Scientist: Let's start with the surface the binder covers. The target is a ParA family protein from Clostridium, perhaps one domain of it, and the covered patch is mostly helical, with greasy side chains in the middle and polar or charged ones around them. These are the two chains.
Target: MKIISICNQKGGCGKTTTTVNLGAGLVQEGKKVLIIDNDYQANLTASVGITPSEVSLFSCFKKELKLKDTIINVPTLVNLDIIPSNLEYSNVDHALINIKDNKLLLRRLLEEANLNYDYVLIDCAPSLNTTVINALVASDSILIPLEPSLFNLQGIGSLVKIINLVKSNLNPKLEIEGILLTRVDGRSNIANEFKEQLEKIFPNKLLKTEINLNTAINRSQSSGLPVMLYDSKSKGSVQYTELTKEILKNG
Starting binder: SKRDEVKLMIYDLLMNPELSKDEEFIDKLRRLAEESGDEELKRLAEKNISLIFNGKYTDEDQVAFIIAI

Predicted starting complex, target first:
């Protein structure tokens, strides 16, 4: 079972979109997949057409439910399951701060649950808080969606330092799965300059697959469907299928 | 406990940096940190107050605090 956190501290970089569509791509390749909504805004939960409920990871951290009891099947895909989120999850950071081993809670829940998934994908909130540290501590790797801009280049350097802090203190096995360029405009010289600078900072971490600007991706998210189910012929569907194959080759 | 309250107050300061300008909040935080008898926690409180007040606080500082507690 491979656990991948999908994280970037900047919002709008395609974290939730990547979680949904990589999850669906992995299912289409015959894998059993769990996606975890680790954000109180519940964008992942909504993106797969699930109405928010009283259930979240917070129910497990409070010892009210076992992790398996929070798992729901995504109605559109038989082998895609979700741990949903809700607004109550906004209280979880404050509640965790005084719990013993509060950075290890998600790791222990996943180890004790004896889950039978090939992949677990964790959609992280854009804030670098105790819930995001829990996700990184529980994960084998981090996948970093990134919109190419010179402003975002500064933020990625900060993210490396944070990954190294988690790796050196809490999770020595944590690796960078890769950096996924999202919302790429294929005609922009800025994208090429960005890639050159990014390669200097993160040698051999830039994925071959890129996700272009694509209206089918946005419409699929509004419809509560993975893009491969919304419009299988769209460029977005082709590119997330390519991403899926690249991730499978690494795992 | 006083240690628990100090940790919560530092976390609140990190999530709401404008609290660095609330003299009552800062005075309470410093008093409780002193009364806790935990020199590391007192140091963390003063470090985070200073960084936030001076506008020098980074995401790395936030993660380092979370790891330290």
């Amino acid at each position: 079972m491979k656990i991948i956190s999908i994280c970037n501290q900047k919002g709008g970089c395609g974290k939730t979109t990547t979680t949904v569509n990589l999850g669906a791509g992995l299912v289409q390749e015959g894998k059993k997949v769990l996606i975890i909504d680790n954000d109180y805004q519940a964008n992942l939960t909504a993106s797969v057409g699930i109405t928010p409920s009283e259930v979240s990871l917070f129910s497990c951290f409070k010892k009210e439910l076992k992790l398996k009891d929070t798992i729901i099947n995504v109605p559109t895909l038989v082998n895609l399951d979700i741990i949903p989120s809700n607004l109550e999850y906004s209280n979880v950071d404050h509640a965790l701060i005084n719990i013993k081993d509060n950075k290890l809670l998600l790791r222990r829940l996943l180890e004790e649950a004896n889950l039978n998934y090939d992949y677990v994908l964790i959609d992280c909130a854009p804030s670098l808080n105790t819930t995001v540290i829990n996700a990184l501590v529980a994960s084998d790797s981090i996948l970093i969606p990134l919109e190419p801009s010179l402003f975002n280049l500064q933020g990625i350097g900060s993210l490396v330092k944070i990954i190294n802090l988690v790796k050196s203190n809490l999770n020595p096995k944590l690796e960078i799965e890769g950096i996924l360029l999202t919302r790429v405009d294929g005609r922009s010289n800025i994208a090429n300059e960005f890639k050159e600078q990014l390669e200097k900072i993160f040698p051999n971490k830039l994925l071959k697959t890129e996700i272009n600007l694509n209206t089918a991706i946005n419409r699929s998210q509004s419809s509560g469907l993975p893009v491969m189910l919304y419009d299988s012929k769209s460029k977005g569907s082709v590119q997330y299928t390519e991403l899926t194959k690249e991730i499978l080759k690494n795992g | 406990s006083k240690r628990d309250e100090v940790k919560l107050m530092i976390y609140d300061l990190l999530m709401n940096p404008e609290l660095s300008k609330d003299e009552e909040f800062i005075d309470k935080l410093r008093r409780l940190a002193e009364e806790s008898g935990d020199e590391e926690l007192k140091r963390l409180a003063e470090k985070n107050i200073s960084l936030i007040f001076n506008g020098k606080y980074t995401d790395e500082d936030q993660v380092a605090f979370i790891i330290a507690i």
What holds them together at the outset?

Colleague: Two binder helices do the work. On helix 1, the binder's L8 and Y11 lie against the target's H94 and I97, Y11 also hydrogen-bonds to D93, and D4 bonds to N98 through its own backbone. On helix 5, V63 sits among I133, I162 and L165, I67 rests on L165 and N169, E60 forms a salt bridge with K161, and the Q62 side chain bonds to the backbone of L128. No measured affinity supports any of this: the structures and the binding outcomes are all computed.

Scientist: I wonder if you could help me understand the effect of M15Q, F25Y and F53K on how well the binder recognises the target.

Colleague: Recognition is predicted to improve, so all three are carried forward. They sit on helices 1, 3 and 4, and neither the old nor the new side chains hold a steady contact with the target. Y11 even loses its hydrogen bond to the target's D93. The contacts don't explain the gain. Each edit adds polarity, which may suit the binder itself.

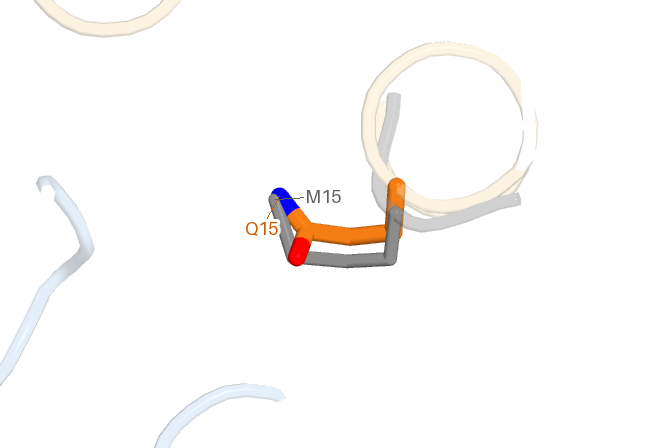
Close-up of M15Q, old side chain gray and new one orange; target residues would be blue, but none is close enough to be drawn. Each close-up shows one of several predicted models, with close polar atoms joined by dashes; the text counts only contacts that most of the models share.

Scientist: Is binding better after K7L, L8Y, V63E and A64V, or not?

Colleague: Not; it's predicted to be far worse, and the running best stays. Before the edits, L8 covers the target's H94 and I97, V63 nestles against I133 and I162, and K7 and A64 only graze N98 and L165. Afterwards the model can't settle on where the binder sits. V63E is a likely contributor, since it brings a negative charge to a greasy spot, but four edits came together.

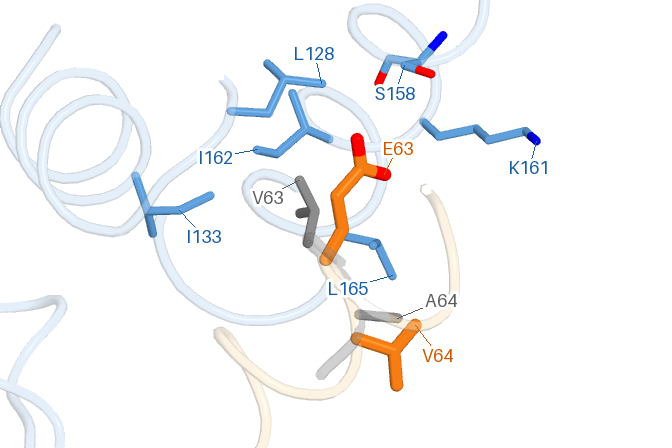
Close-up of V63E and A64V, with the target's L128, I133, S158, K161, I162 and L165.

Scientist: Is the binding of the binder to the target lower or higher after Y11F, E60N and I67K?

Colleague: Much lower, by prediction, so none is kept. In the running best, Y11 lies against the target's D93, H94 and I97, E60 against K161, and I67 against L165 and N169. With the edits, no dependable placement remains. I'd suspect I67K first, because it puts a charge where a greasy side chain met L165, though the round can't separate the three.

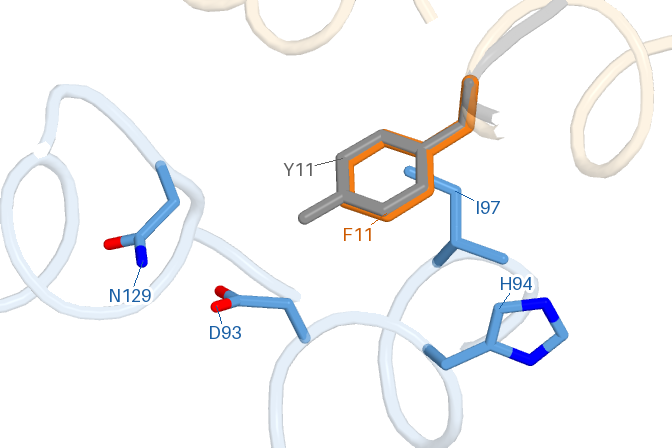
Close-up of Y11F, the variant laid onto the earlier design's pose, with the target's D93, H94, I97 and N129.

Scientist: How do L8E, V63M and I67Y together affect recognition of the target?

Colleague: Recognition is predicted to suffer badly, and the running best stands. This time the binder does keep a modelled position. E8 leaves H94 and I97 to hydrogen-bond with the target's N98. M63 touches L128 and I162 but no longer I133. Y67 gains a bond to N169, and its backbone bonds to K103. Against that, D12 loses its bond to H94 and Q62 its bond to the L128 backbone. L8E probably hurts, trading a greasy contact with I97 for a charge.

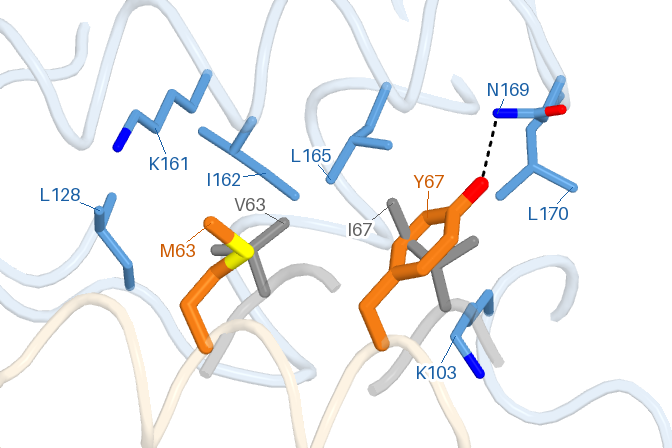
Close-up of I67Y and V63M, with the target's K103, L128, K161, I162, L165, N169 and L170.

Scientist: Is binding better after K7A, D59N and V63N, or not?

Colleague: No, far worse in the predictions, and the edits are dropped. K7 was only grazing the target's N98, D59 was resting on L128, and V63 was buttressing I133 and I162. With all three changed, the binder has no trustworthy position. V63N may matter most, as it offers a polar side chain to two greasy ones, but that is inference from a combined round.

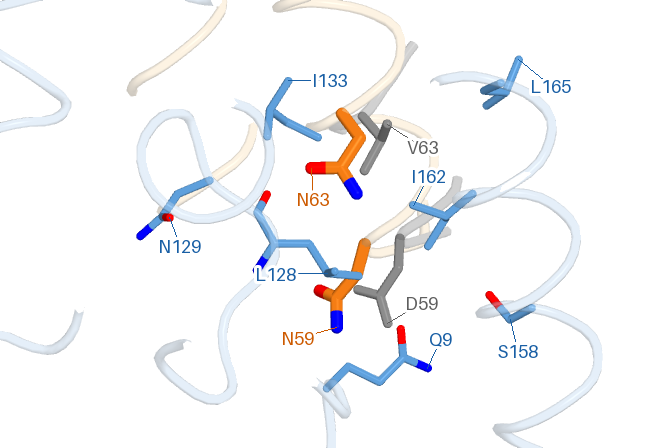
Close-up of V63N and D59N, the variant laid onto the earlier design's pose, with the target's Q9, L128, N129, I133, S158, I162 and L165.

Scientist: Is binding lower or higher after K7N, L8I, Q62A and I67T?

Colleague: Far lower, as predicted, so the running best is unchanged. The edits touch both helices: L8 had covered the target's H94 and I97, Q62 had bonded to the L128 backbone, and I67 had rested on L165 and N169. None of these contacts can be relied on afterwards. I67T is one plausible cause, being smaller and more polar beside L165, but nothing isolates it.

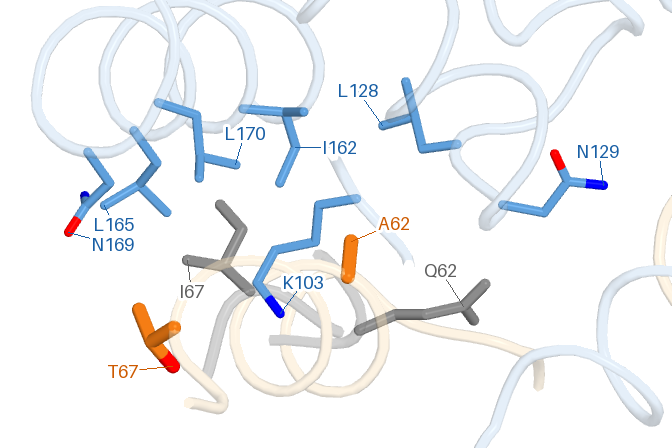
Close-up of I67T and Q62A, with the target's K103, L128, N129, I162, L165, N169 and L170.

Scientist: I wonder what D4K, K7L and L14I do, as a set, to recognition of the target.

Colleague: Recognition is predicted to improve, and the set becomes part of the running best. K4 still rests on the target's N98 but gives up the backbone bond that D4 made there. L7 now lies against I97, where K7 had merely brushed N98. L14 had no steady contact, and neither does I14. Elsewhere, R3 bonds to N98, Y11 to D93 and E60 to S158. Greasy L7 meeting greasy I97 is a reasonable part of the explanation.

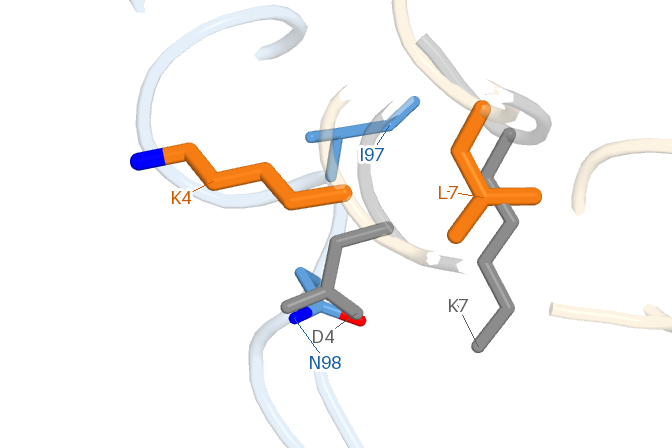
Close-up of D4K and K7L, with the target's I97 and N98.

Scientist: Is binding better after L7Q, Y11I and I67R, or not?

Colleague: Not better; the model has it far worse, and the edits go no further. L7 had been lying on the target's I97, Y11 had been bonding to D93 while covering H94 and I97, and I67 had been set against L165 and N169. The new version has no position the model can commit to. Y11I probably costs something, since isoleucine has neither the ring nor the hydroxyl, but it isn't tested alone.

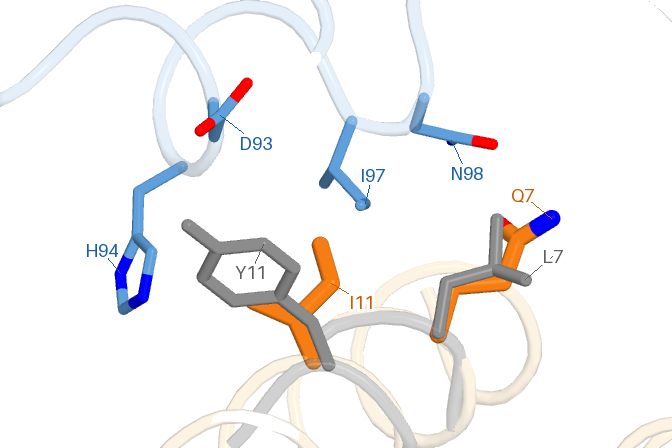
Close-up of Y11I and L7Q, the variant laid onto the earlier design's pose, with the target's D93, H94, I97 and N98.

Scientist: Is the binding lower or higher after Y11L, D59L and E60D?

Colleague: Lower by a wide margin, according to the prediction, so the running best holds. Its Y11 bonds to the target's D93, D59 bonds to Q9 and touches L128, and E60 bonds to S158 and lies along K161. All of that becomes uncertain. D59L may contribute, because a leucine side chain can't hydrogen-bond to Q9, though the blame can't be divided among the three.

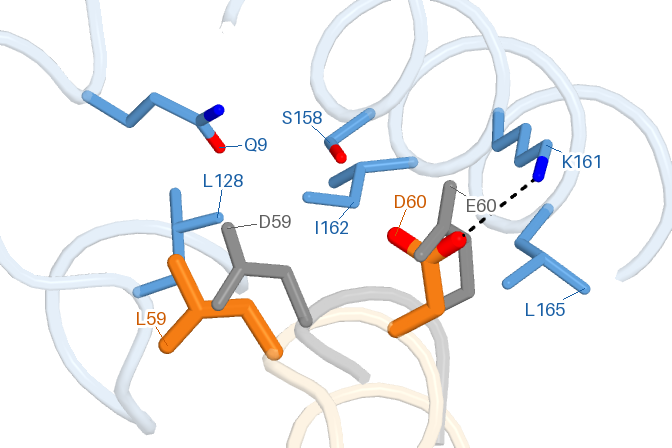
Close-up of E60D and D59L, with the target's Q9, L128, S158, K161, I162 and L165.

Scientist: What is the effect of L7F, Y11E and V63F on how well the binder recognises the target?

Colleague: Recognition is expected to suffer greatly, and nothing is carried forward. L7 had met the target's I97, Y11 had met D93, H94 and I97, and V63 had fitted among L128, I133, I162 and L165. With the edits, the binder's placement is unresolved. Y11E looks unfavorable, as it sets one negative charge near another, the target's D93. The two phenylalanines could matter as well.

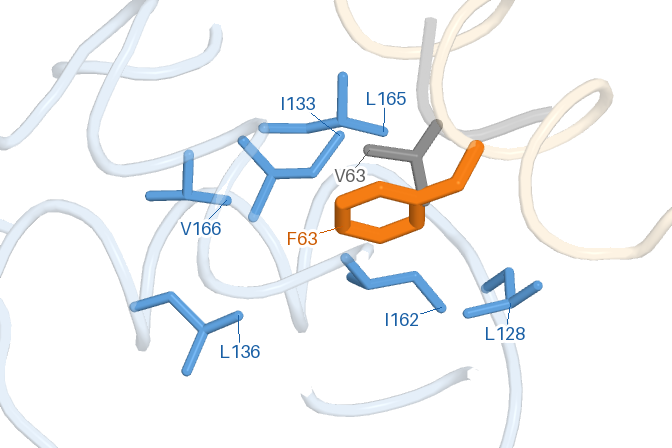
Close-up of V63F, with the target's L128, I133, L136, I162, L165 and V166.

Scientist: Is binding better after L7F, Q62M and V63E, or not?

Colleague: It isn't; it's predicted to be far worse, and the running best stays put. L7 had been against the target's I97, the Q62 side chain had been bonded to the L128 backbone, and V63 had been surrounded by L128, I133, I162 and L165. None of it survives with any confidence. The charge that V63E brings to that greasy cluster is again a fair suspect, with two other edits alongside.

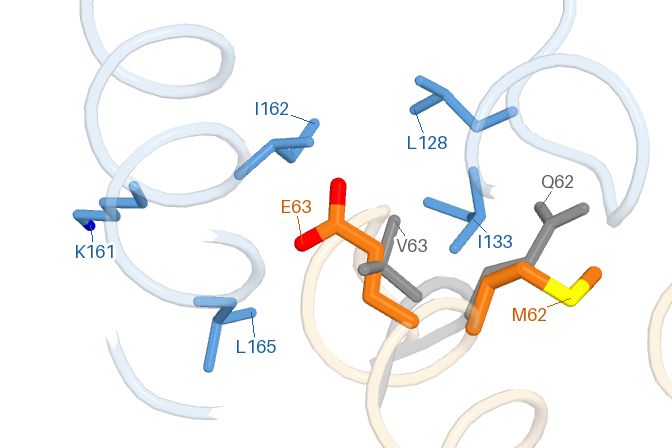
Close-up of V63E and Q62M, the variant laid onto the earlier design's pose, with the target's L128, I133, K161, I162 and L165.

Scientist: Does binding go lower or higher after I26V, Y57F, Q62K and A64M?

Colleague: Higher, the predictions say, and all four join the running best. K62 gives up the bond Q62 made to the target's L128 backbone but rests on L128 itself, while the Q15 side chain now bonds to that backbone. M64 reaches L165, which A64 did not. K4 also meets I97, and I69 bonds to K103 through its own backbone. Positions 26 and 57 have no steady contact. The longer, greasy M64 may help, though the credit is shared.

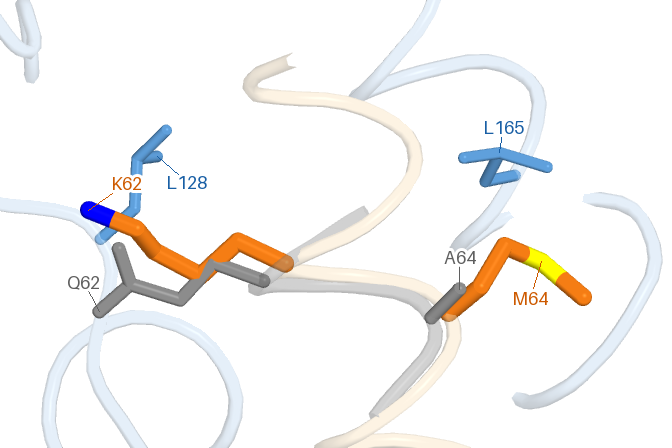
Close-up of Q62K and A64M, with the target's L128 and L165.

Scientist: How is recognition affected by D12N, E60D and I67L?

Colleague: Recognition is predicted to be far poorer, so the running best remains. D12 had bonded to the target's H94, and N12 has no steady contact. D60 keeps the salt bridge with K161 but not the touch on L165. L67 only skims its neighbours, where I67 had sat firmly on L165 and N169. D59 does gain a bond to S158. Leucine is as greasy as isoleucine, so the shape of the side chain at 67 may count.

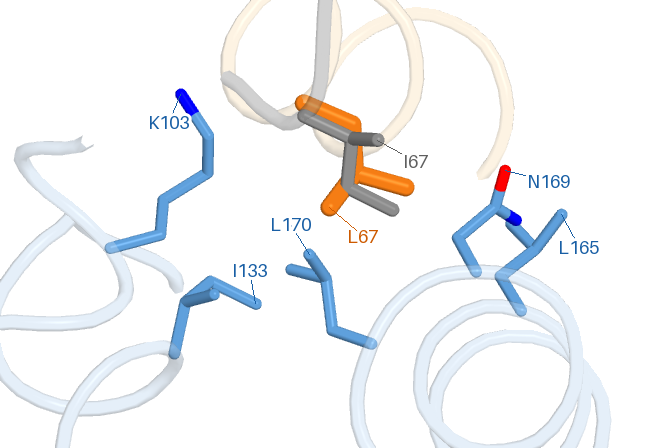
Close-up of I67L, with the target's K103, I133, L165, N169 and L170.

Scientist: Is binding better after L8V, Y11S and D59N, or not?

Colleague: It's worse, by prediction, though not drastically, and the edits are left behind. V8 still touches the target's H94 but not I97. S11 loses the bond to D93 and most of the contact with I97. N59 stays on L128 and gains a bond to Q9. Bonds from D12 to H94 and from Q15 to the L128 backbone also go. Smaller side chains at 8 and 11 probably leave less to hold on with.

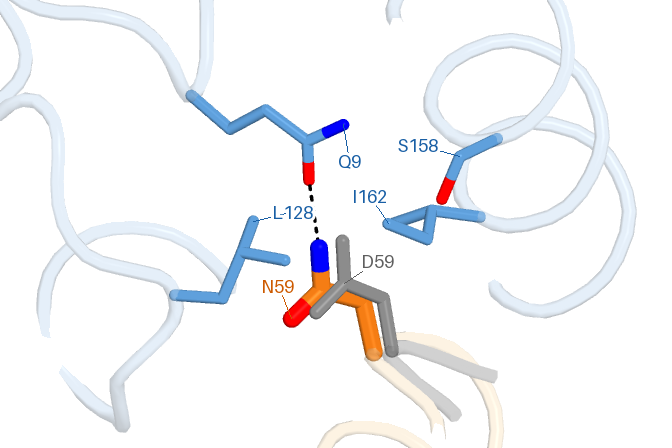
Close-up of D59N, with the target's Q9, L128, S158 and I162.

Scientist: Is the binding lower or higher after D59N, E60W and M64Y?

Colleague: Lower, plainly but not hugely, in the predictions; the running best is kept. N59 again bonds to the target's Q9 and rests on L128. W60 still lies against K161 and L165 but can't form E60's salt bridge. Y64 meets L165 just as M64 did, and I67 picks up V166 and L170. The lost charge pairing at K161 is the likeliest cost, though the edits weren't separated.

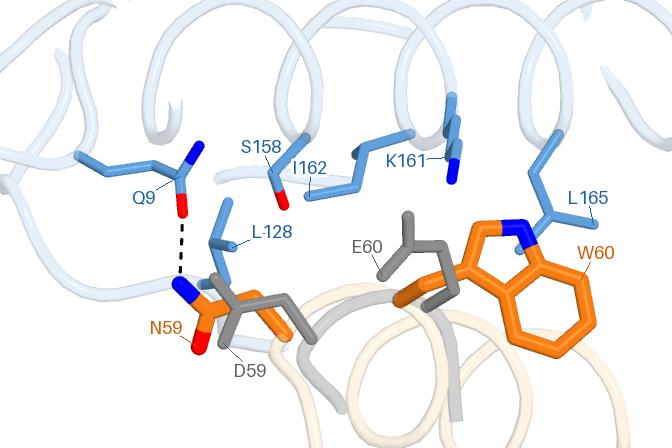
Close-up of E60W and D59N, with the target's Q9, L128, S158, K161, I162 and L165.

Scientist: And S20H, K28E and N48L: what do they do to recognition?

Colleague: Recognition is predicted to improve, and the three are carried forward. They lie on helices 2, 3 and 4, with no steady target contact before or after. Y11 now also covers the target's H94 and I67 reaches L170, while I69 loses I97 and its backbone bond to K103. These small shifts don't really explain the gain.

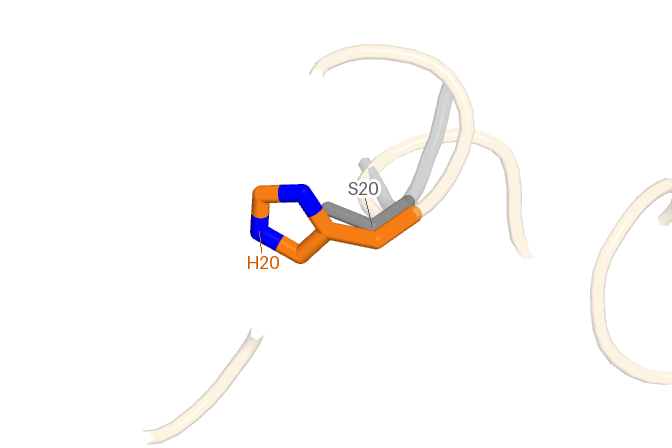
Close-up of S20H; no target residue is close enough to be drawn.

Scientist: So which design stands as the overall best?

Colleague: The one from that round, predicted to bind far better than the start, with its interface modelled confidently.
Best design: SKRKEVLLMIYDLIQNPELHKDEEYVDELRRLAEESGDEELKRLAEKLISLIKNGKFTDEDKVMFIIAI

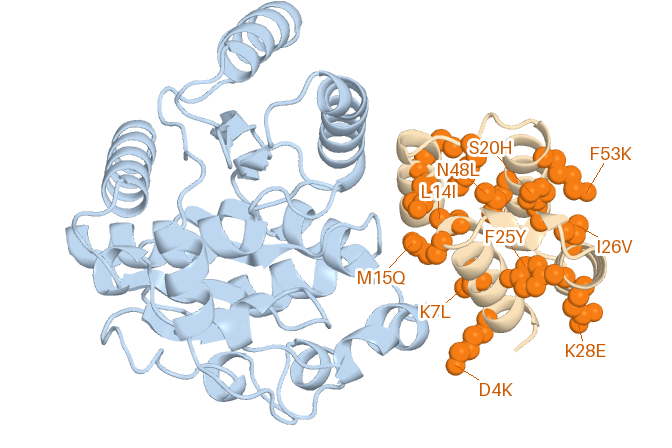
The whole final complex, target pale blue and binder pale orange, with the side chains that differ from the start as orange spheres.

Scientist: What does this target want from a binder, then?

Colleague: The predictions favor a greasy helix 1 face over the target's H94 and I97: leucine at 7 and 8, and tyrosine at 11, whose ring covers that patch while its hydroxyl can reach D93. Every replacement tried at 8 or 11 sits in a losing round, always with companions. D12 is worth keeping for its bond to H94.

On helix 5, they favor valine at 63 and isoleucine at 67, against I162, L165 and their neighbours. Charged, polar and bulkier replacements there all came in losing combinations, as did leucine at 67. Glutamate at 60 pairs with K161; aspartate kept that pairing, yet its round still lost. Lysine at 62 and methionine at 64 came in with a gain. D59 is less clear, since asparagine there still reached Q9 in rounds that lost.

What to avoid is charge inside the greasy cluster and an acid facing D93. And some gains came from edits that never touch the target, which these contacts can't explain.